Mutating an antibody Fv against an HNH endonuclease motif protein

The target is an HNH endonuclease signature motif containing protein from Actinomycetes, possibly a single domain of it.

Target sequence: SVPLDLGRKHRLVKPHQRRALIARDRGCAFPSCHLPPRWTDAHHVIHWKDGGPTDLHNLVLLCRRHHRVIHHSHWDIRMINGLPHFLPPSWLDHTRTPRRNTLHTQHL

Starting Fv, numbered sequentially along each chain: VH: EVQLVESGGGLVQPGGSLRLSCAASGFDIFDYAMHWVRQAPGKGLEWVASILPYYGSTYYADSVKGRFTISADTSKNTAYLQMNSLRAEDTAVYYCARDEPPKGLDYWGQGTLVTVSS VL: DIQMTQSPSSLSASVGDRVTITCRASQSISSYLAWYQQKPGKAPKLLIYSASSLQSGVPSRFSGSRSGTDFTLTISSLQPEDFATYYCQQNYITPGTFGQGTKVEIK

Computed backbone of the complex, before any changes:
Amino acid sequence: SVPLDLGRKHRLVKPHQRRALIARDRGCAFPSCHLPPRWTDAHHVIHWKDGGPTDLHNLVLLCRRHHRVIHHSHWDIRMINGLPHFLPPSWLDHTRTPRRNTLHTQHL
Amino acid sequence: EVQLVESGGGLVQPGGSLRLSCAASGFDIFDYAMHWVRQAPGKGLEWVASILPYYGSTYYADSVKGRFTISADTSKNTAYLQMNSLRAEDTAVYYCARDEPPKGLDYWGQGTLVTVSS
Amino acid sequence: DIQMTQSPSSLSASVGDRVTITCRASQSISSYLAWYQQKPGKAPKLLIYSASSLQSGVPSRFSGSRSGTDFTLTISSLQPEDFATYYCQQNYITPGTFGQGTKVEIK
């Protein structure tokens, strides 16, 4: 009943949005990362200062290590079919093939 | 060496306030989630609050939400727990602890006793 | 919140006994479970993390295992210094909830 997307009105991610992100990402979304939601926080794909909204399609859960990787490297995040994908820097993969974390969906 | 030292506990009347400090050494609290965990006399461990300074995020147990505020001063390498509107059920030893993924709470302070009574 | 149900709440054992303590999570937490030891008047001490990994400096008589949402701490041969209260904690989602504790007493 509470709106999941807060647009440009609120910078900070609300608890109900975090619950939705946990249901979608189930932990750190970076490829091959196994860290559970406890050690993650929401990251704006398009940064707040660059006009990025506080909406689920613009948010991804990242652990501290991978949050630093995104901020200090040429990895890019692309939302494909509503799911986060990560494009490696060209020096690592010249095709920049989008990669997705599938580890969390394998745990039942 | 990693150390955590709590201070600020004591006797306080119901409705009163206290501010607990957790001075950290041997690591930079900016890089770690820090937690307050309490233990009432003769009882088990209860999580109270967390701060993730890198993210700027805070989390609270329902029992303390609205009354307690966790904060950190990274320049002093110290975490704080401001406790307002204290109740008798808040009486406990309060520990601070560092959270090291994927381990959990790998270092704890010695605890500081808070007693809330008339 | 994820509930952690720990059993037994207390037990009596002799030096040399094999002791097992169980903890059940109310939902899947994968292997993100830690075990702590607490002696009277002291802070808890991390023993086991990620269900089965020993923290540095912890004797090899301590071990942990997982079967689904059931987790077990085992002390293979109880020593005098092992008489303490033991807690599990889930580390999957905030809040990192604790079990209610198991007190291990000398028989």
């Amino acid at each position: 009943s509470v709106p999941l997307d807060l647009g440009r009105k609120h910078r900070l991610v609300k608890p109900h949005q975090r619950r939705a992100l946990i249901a979608r990402d189930r932990g750190c979304a970076f490829p091959s990362c196994h860290l559970p939601p406890r050690w993650t926080d929401a990251h704006h794909v398009i940064h707040w200062k660059d006009g990025g909204p506080t909406d689920l399609h613009n948010l991804v859960l990242l652990c501290r290590r991978h949050h630093r990787v995104i901020h200090h490297s040429h990895w890019d995040i692309r939302m494909i079919n509503g799911l986060p994908h990560f494009l490696p820097p060209s020096w690592l993969d010249h095709t920049r093939t989008p990669r997705r974390n599938t580890l969390h969906t394998q745990h039942l | 060496e990693v150390q955590l030292v709590e201070s600020g506990g004591g006797l306080v009347q119901p409705g009163g306030s206290l501010r607990l400090s957790c001075a950290a050494s041997g690591f930079d609290i900016f890089d770690y989630a820090m937690h307050w965990v309490r233990q009432a006399p003769g009882k088990g461990l209860e999580w109270v609050a967390s701060i993730l300074p890198y993210y700027g995020s805070t989390y609270y147990a329902d029992s303390v939400k609205g009354r307690f505020t966790i904060s950190a001063d990274t320049s002093k390498n110290t975490a704080y727990l401001q406790m307002n509107s204290l109740r008798a059920e808040d009486t406990a030893v309060y520990y601070c602890a560092r959270d090291e993924p994927p381990k959990g709470l790998d270092y704890w302070g010695q605890g500081t006793l808070v007693t809330v009574s008339s | 919140d994820i509930q952690m149900t720990q059993s037994p709440s207390s037990l009596s054992a002799s030096v040399g006994d094999r002791v097992t303590i169980t903890c059940r999570a109310s939902q899947s937490i994968s292997s993100y479970l830690a075990w702590y030891q607490q002696k009277p008047g002291k802070a808890p001490k991390l023993l086991i993390y990620s269900a089965s990994s020993l923290q540095s400096g912890v004797p090899s008589r301590f071990s942990g295992s997982r079967s689904g949402t059931d987790f077990t701490l085992t002390i293979s041969s109880l020593q005098p210094e092992d008489f303490a209260t033991y807690y599990c904690q889930q580390n999957y989602i905030t809040p990192g909830t604790f079990g209610q504790g198991t007190k291990v007493e000398i028989k």

All structures and binding outcomes here come from computed models of the complex, not from measurement.

Trial 1. Problem: Does heavy-chain P to W at position 102, with light-chain N to Q at position 91, raise, lower or preserve predicted binding? Solution: It lowers it sharply, so the starting design remains the best design so far. Light-chain N91 in CDR-L3 hydrogen-bonds to target R38 and rests against R38 and W39, while heavy-chain P102 in CDR-H3 grazes target L35 and W39. Larger side chains may crowd this area, but the variant has no reliable pose to show it.

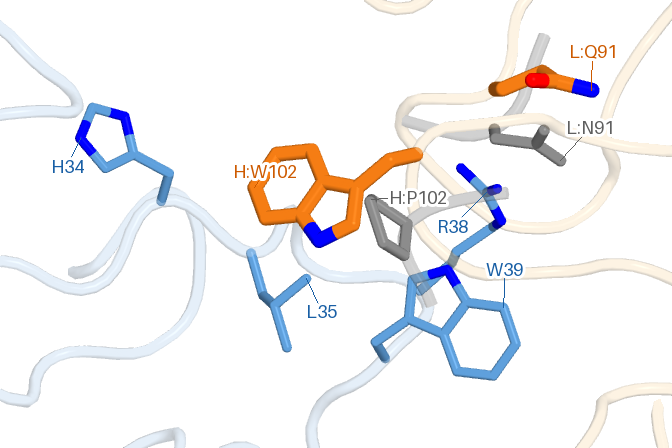
Light-chain N91Q and heavy-chain P102W near target H34, L35, R38 and W39, with old side chains gray, new ones orange and target residues blue. Only one of the repeated predictions is pictured each time, with dashes for its possible hydrogen bonds; the text goes by what most predictions agree on, which may be fewer bonds.

Trial 2. Problem: Would you keep or drop heavy-chain D to W at position 31 with Y to E at position 59? Solution: Drop it; predicted binding suffers badly. Heavy-chain D31 in CDR-H1 forms a salt bridge with target R64, which tryptophan cannot make, while heavy-chain Y59 only brushes target R18 and D41. The lost charge pair is a plausible cause, though the mutations cannot be separated.

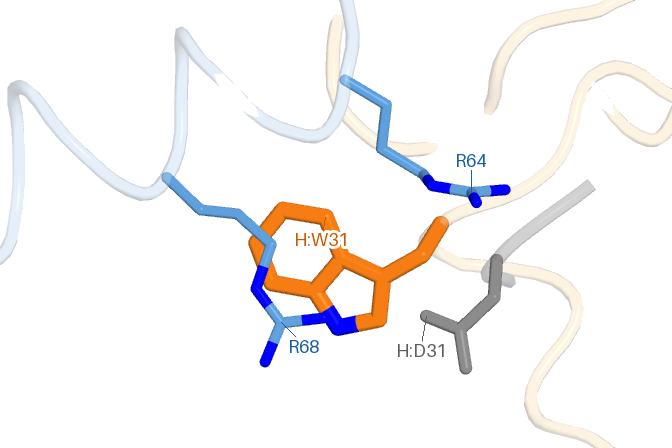
Heavy-chain D31W near target R64 and R68.

Trial 3. Problem: Would light-chain N to D at position 91 outcompete the best design so far? Solution: No, it is predicted to lose by a wide margin. An acid beside target R38 looks attractive, but heavy-chain D99 already pairs with that arginine. A second negative charge, partly buried against target W39, may be costly, although the model cannot place this variant with confidence.

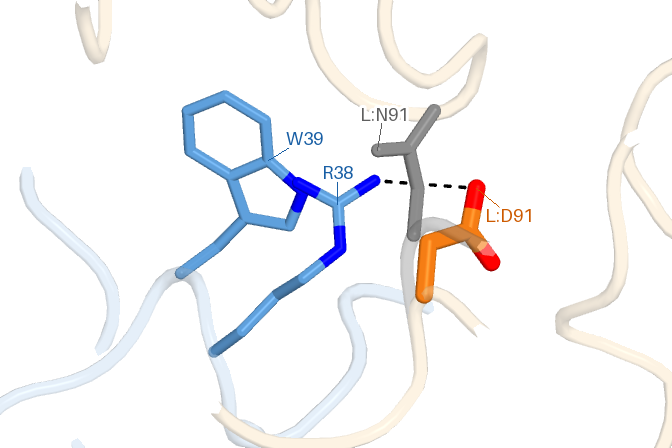
Light-chain N91D near target R38 and W39.

Trial 4. Problem: Does heavy-chain P to E at position 102, with light-chain S to R at position 30, raise, lower or preserve predicted binding? Solution: It lowers it. Light-chain S30 in CDR-L1 only skims target H107. At heavy-chain 102, glutamate removes a rigid proline and brings charge toward hydrophobic target L35 and W39. That may hurt, but this pair alone cannot assign blame.

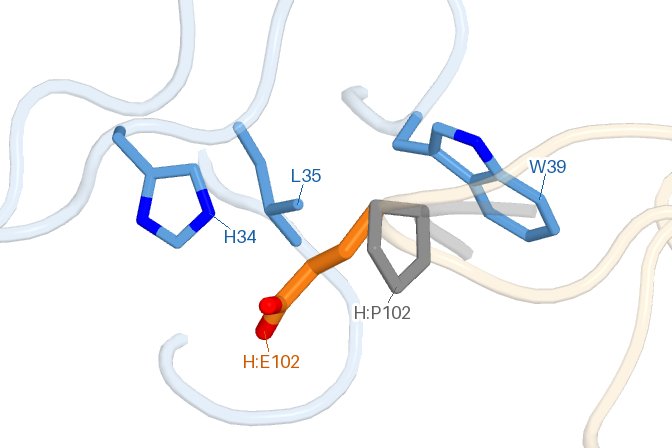
Heavy-chain P102E near target H34, L35 and W39.

Trial 5. Problem: Would you keep or drop light-chain Y to Q at position 32 with I to V at position 93? Solution: Drop it; modelled binding suffers. Light-chain Y32 lies against target P36 and hydrogen-bonds to the H34 backbone, while light-chain I93 leans on target I22. The variant's pose is uncertain, but losing a ring and shortening the isoleucine probably thin the nonpolar contact.

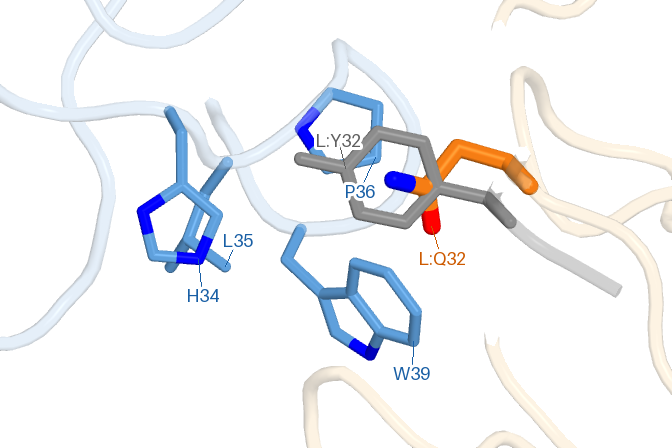
Light-chain Y32Q near target H34, L35, P36 and W39.

Trial 6. Problem: Would light-chain T to V at position 94, with G to W at position 96, outcompete the best design so far? Solution: No, it is expected to lose heavily. Both original CDR-L3 residues sit at the fringe of target R38. Valine is about the size of threonine, so the bulky tryptophan is the likelier problem, perhaps taking space the arginine needs.

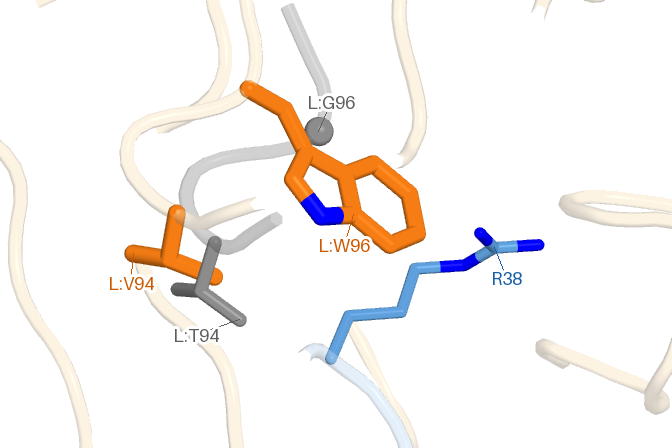
Light-chain G96W and T94V near target R38.

Trial 7. Problem: Does heavy-chain D to Q at position 31, with P to V at position 101, raise, lower or preserve predicted binding? Solution: It lowers it greatly. Glutamine lacks the charge for the salt bridge to target R64. Heavy-chain P101 nestles against target L35 and W39, and valine, though nonpolar, may not hold the loop in the same shape. Either loss could be responsible.

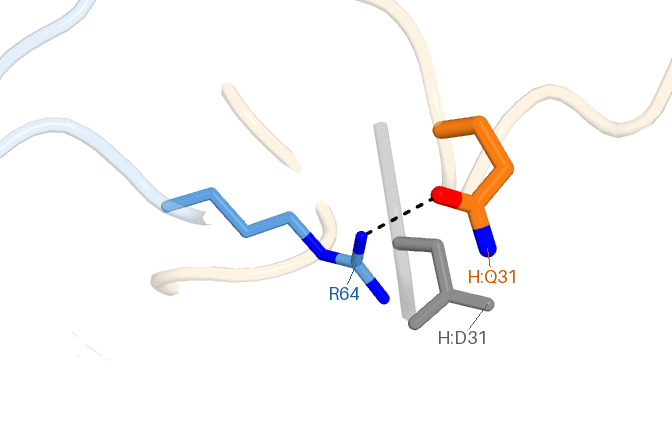
Heavy-chain D31Q near target R64.

Trial 8. Problem: Would you keep or drop heavy-chain Y to K at position 54 with light-chain T to D at position 94? Solution: Drop it; computed binding is far weaker. Heavy-chain Y54 in CDR-H2 lies along target helix residues R64, H67 and R68 and hydrogen-bonds to H67. Lysine plausibly suffers from having no ring and a positive charge among arginines. The light-chain aspartate, replacing a marginal contact with target R38, may also contribute.

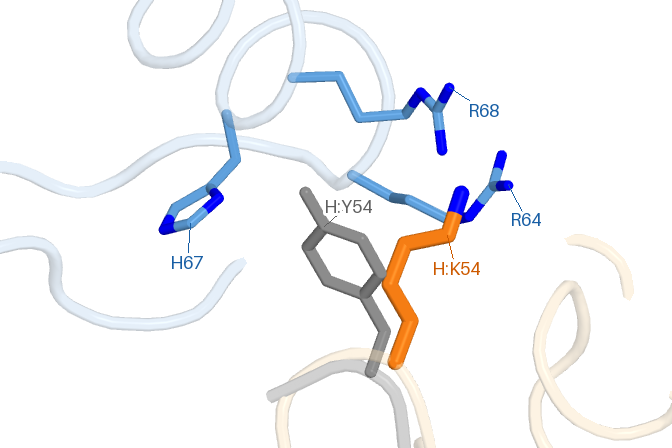
Heavy-chain Y54K, laid onto the earlier design's pose, near target R64, H67 and R68.

Trial 9. Problem: Would heavy-chain Y to F at position 55, with light-chain Y to N at position 92, outcompete the best design so far? Solution: Plausibly not; the predictions look evenly matched, and neither mutation is kept. Heavy-chain F55 loses tyrosine's hydrogen bonds to the target backbone at L62, C63 and R64, but still contacts T40, D41, R64 and H67 and now rests on C63. Light-chain N92 gives up target P36 and P37 but keeps the backbone-to-backbone hydrogen bond with R38. Light-chain N91 gains a backbone hydrogen bond to target R38 and loses contact with W39. The ring at 55 may matter more than its hydroxyl.

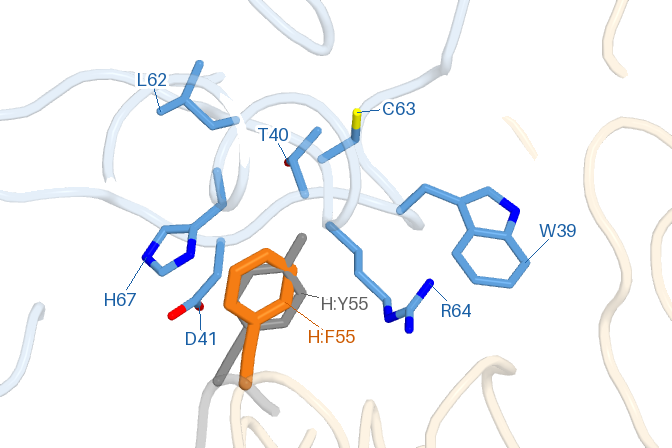
Heavy-chain Y55F near target T40, D41, L62, C63, R64 and H67.

Trial 10. Problem: Does heavy-chain D to T at position 99, with light-chain Y to W at position 92, raise, lower or preserve predicted binding? Solution: It lowers it steeply. Heavy-chain D99 in CDR-H3 forms a salt bridge with target R38 and a hydrogen bond to W39. Neutral threonine cannot keep that bridge, which seems the likelier cause, though tryptophan might also fit poorly against target P36 and P37.

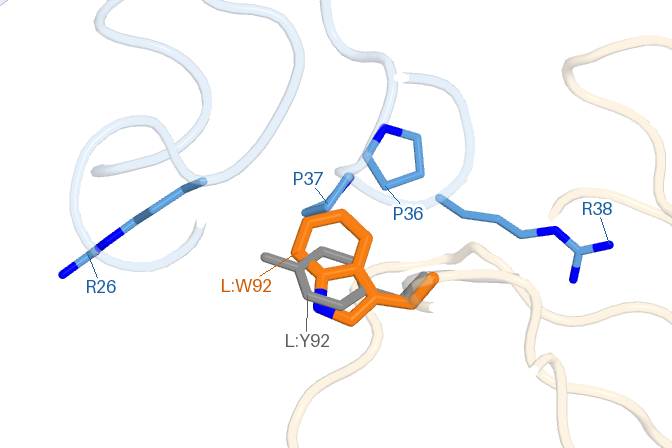
Light-chain Y92W, laid onto the earlier design's pose, near target R26, P36, P37 and R38.

Trial 11. Problem: Would you keep or drop heavy-chain D to L at position 99 with P to L at position 102? Solution: Drop it; predicted binding falls a long way, and no trustworthy pose emerges. Leucine at 99 offers neither charge for target R38 nor a hydrogen bond for W39, while leucine at 102 may loosen CDR-H3. Extra hydrophobic surface apparently does not compensate.

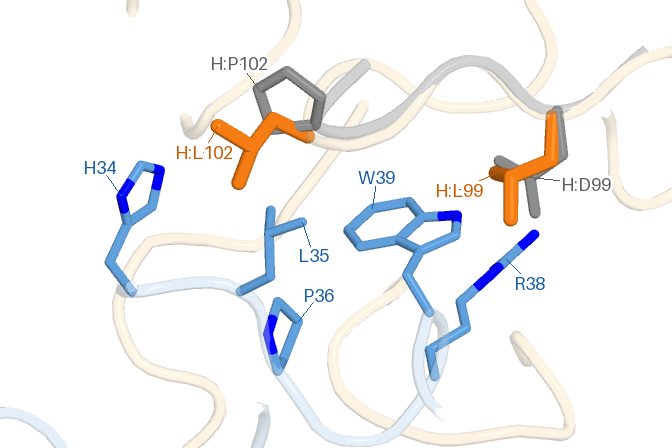
Heavy-chain P102L and D99L, laid onto the earlier design's pose, near target H34, L35, P36, R38 and W39.

Trial 12. Problem: Would heavy-chain Y to L at position 54, with G to D at position 104, outcompete the best design so far? Solution: No, the model puts it far behind. Leucine lacks tyrosine's flat face for the target helix and its hydroxyl for target H67. Aspartate adds bulk and charge where heavy-chain G104 just reaches target W39. Either could disturb the fit.

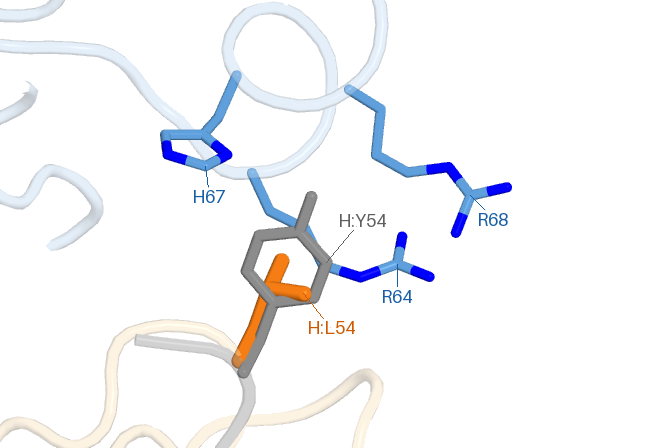
Heavy-chain Y54L, laid onto the earlier design's pose, near target R64, H67 and R68.

Trial 13. Problem: Does heavy-chain H to Y at position 35, with P to F at position 102, raise, lower or preserve predicted binding? Solution: It lowers it drastically. Heavy-chain H35 makes only slight contact with target R38, as heavy-chain P102 does with target L35 and W39. Larger rings may overfill these spots, so light contact need not mean spare room.

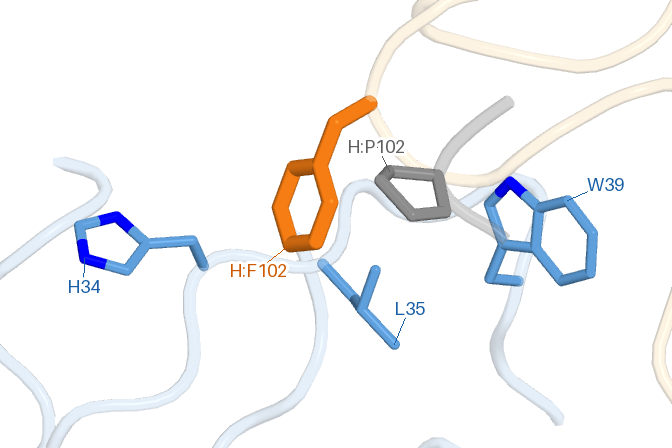
Heavy-chain P102F near target H34, L35 and W39.

Trial 14. Problem: Would you keep or drop heavy-chain Y to D at position 54 with light-chain Y to K at position 92? Solution: Drop it; binding is expected to suffer severely. Aspartate complements target R64 and R68 in charge but is probably too short to replace the ring lying along them. Light-chain K92 also removes a ring from target P36 and P37 and brings positive charge near R38, so the cause remains ambiguous.

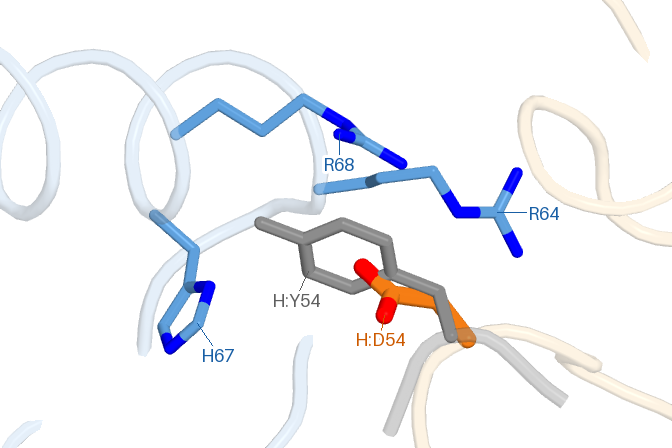
Heavy-chain Y54D near target R64, H67 and R68.

Trial 15. Problem: Would heavy-chain A to D at position 33, with light-chain S to R at position 30, outcompete the best design so far? Solution: Yes, it is predicted to win by a wide margin, and both mutations carry forward. Heavy-chain A33 has no stable target contact, whereas D33 just reaches target R38 and W39, perhaps adding attraction to the arginine. Light-chain R30 hydrogen-bonds to target H104, where serine only skimmed H107. Neither can take sole credit. Since R30 also appears in trial 4, the loss there may stem from heavy-chain E102.

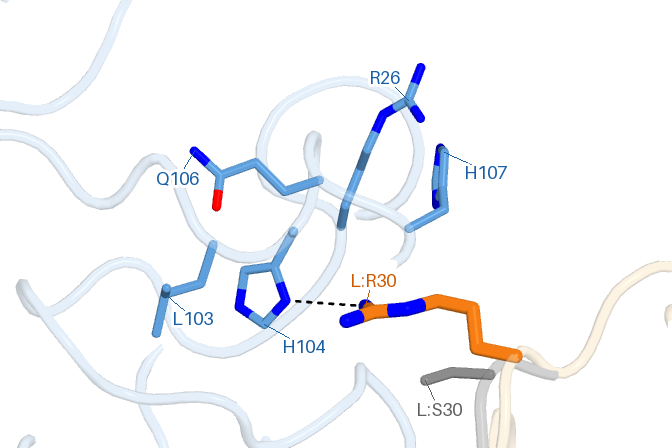
Light-chain S30R near target R26, L103, H104, Q106 and H107.

Trial 16. Problem: Does heavy-chain L to K at position 52 raise, lower or preserve predicted binding? Solution: It raises it, and the variant becomes the best design so far. Heavy-chain L52 in CDR-H2 makes no lasting contact, while K52 hydrogen-bonds to the backbone of target R38. This mutation comes alone, so the gain is its own, probably because lysine's long, flexible side chain can bring a donor to a backbone carbonyl.

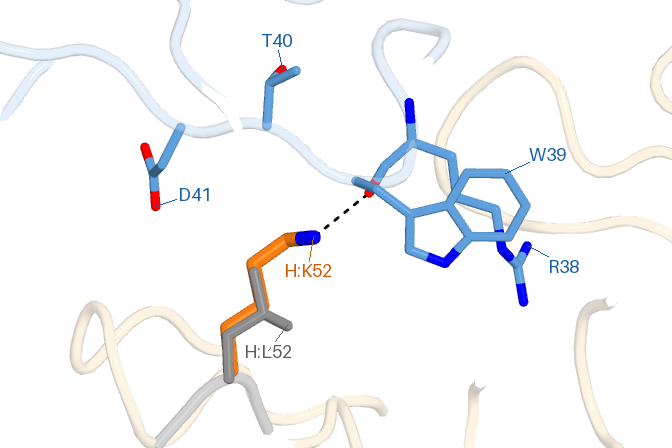
Heavy-chain L52K near target R38, W39, T40 and D41.

Trial 17. Problem: Would you keep or drop light-chain Y to W at position 32 with N to V at position 91? Solution: Keep it; predicted binding improves. Light-chain Y32, by now touching target P36 and W39, hydrogen-bonds to the H34 backbone; W32 gives up that bond and lies against all three. Light-chain V91 loses asparagine's hydrogen bond to target R38 but stays against R38 and W39. Better nonpolar fit seems to outweigh the lost bonds, though each mutation's share is unknown.

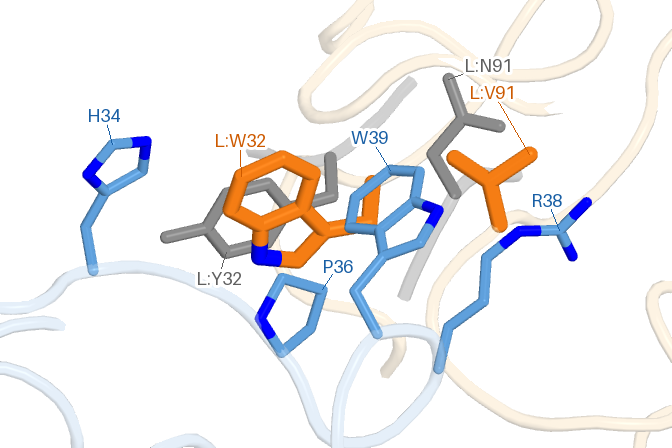
Light-chain Y32W and N91V near target H34, P36, R38 and W39.

The best design overall is the trial 17 variant, carrying heavy-chain A33D and L52K and light-chain S30R, Y32W and N91V. It has a confidently modelled interface and is predicted to bind far better than the start.

Final sequence: VH: EVQLVESGGGLVQPGGSLRLSCAASGFDIFDYDMHWVRQAPGKGLEWVASIKPYYGSTYYADSVKGRFTISADTSKNTAYLQMNSLRAEDTAVYYCARDEPPKGLDYWGQGTLVTVSS VL: DIQMTQSPSSLSASVGDRVTITCRASQSIRSWLAWYQQKPGKAPKLLIYSASSLQSGVPSRFSGSRSGTDFTLTISSLQPEDFATYYCQQVYITPGTFGQGTKVEIK

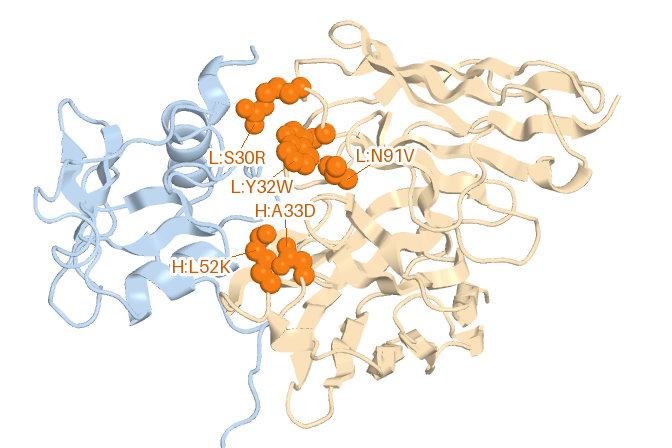
The whole final complex, with the target pale blue, the binder pale orange and side chains that differ from the start as orange spheres.

The predictions favor a binder built around the target loop from H34 to W39. Target R38 takes an aspartate at heavy-chain 99, perhaps helped by another at 33, and its backbone bonds to heavy-chain K52 and the backbone of light-chain 92. The loop's nonpolar surfaces suit proline at heavy-chain 101, a large aromatic at light-chain 32 and a compact, uncharged residue at light-chain 91.

Around the target helix bearing R64, H67 and R68, the predictions favor tyrosine at heavy-chain 54, an aromatic ring at 55 and aspartate at 31, whose salt bridge goes to R68 in the final model. Heavy-chain S57 hydrogen-bonds to target D41, light-chain I93 covers target I22, and light-chain R30 extends the interface to target H104.

The predictions most directly disfavor aspartate at light-chain 91. On the weaker evidence of paired mutations, they also disfavor removing the acids at heavy-chain 31 and 99, losing the ring at heavy-chain 54 or light-chain 32, replacing the prolines at heavy-chain 101 and 102, and adding bulk at heavy-chain 35 or 104 or light-chain 96.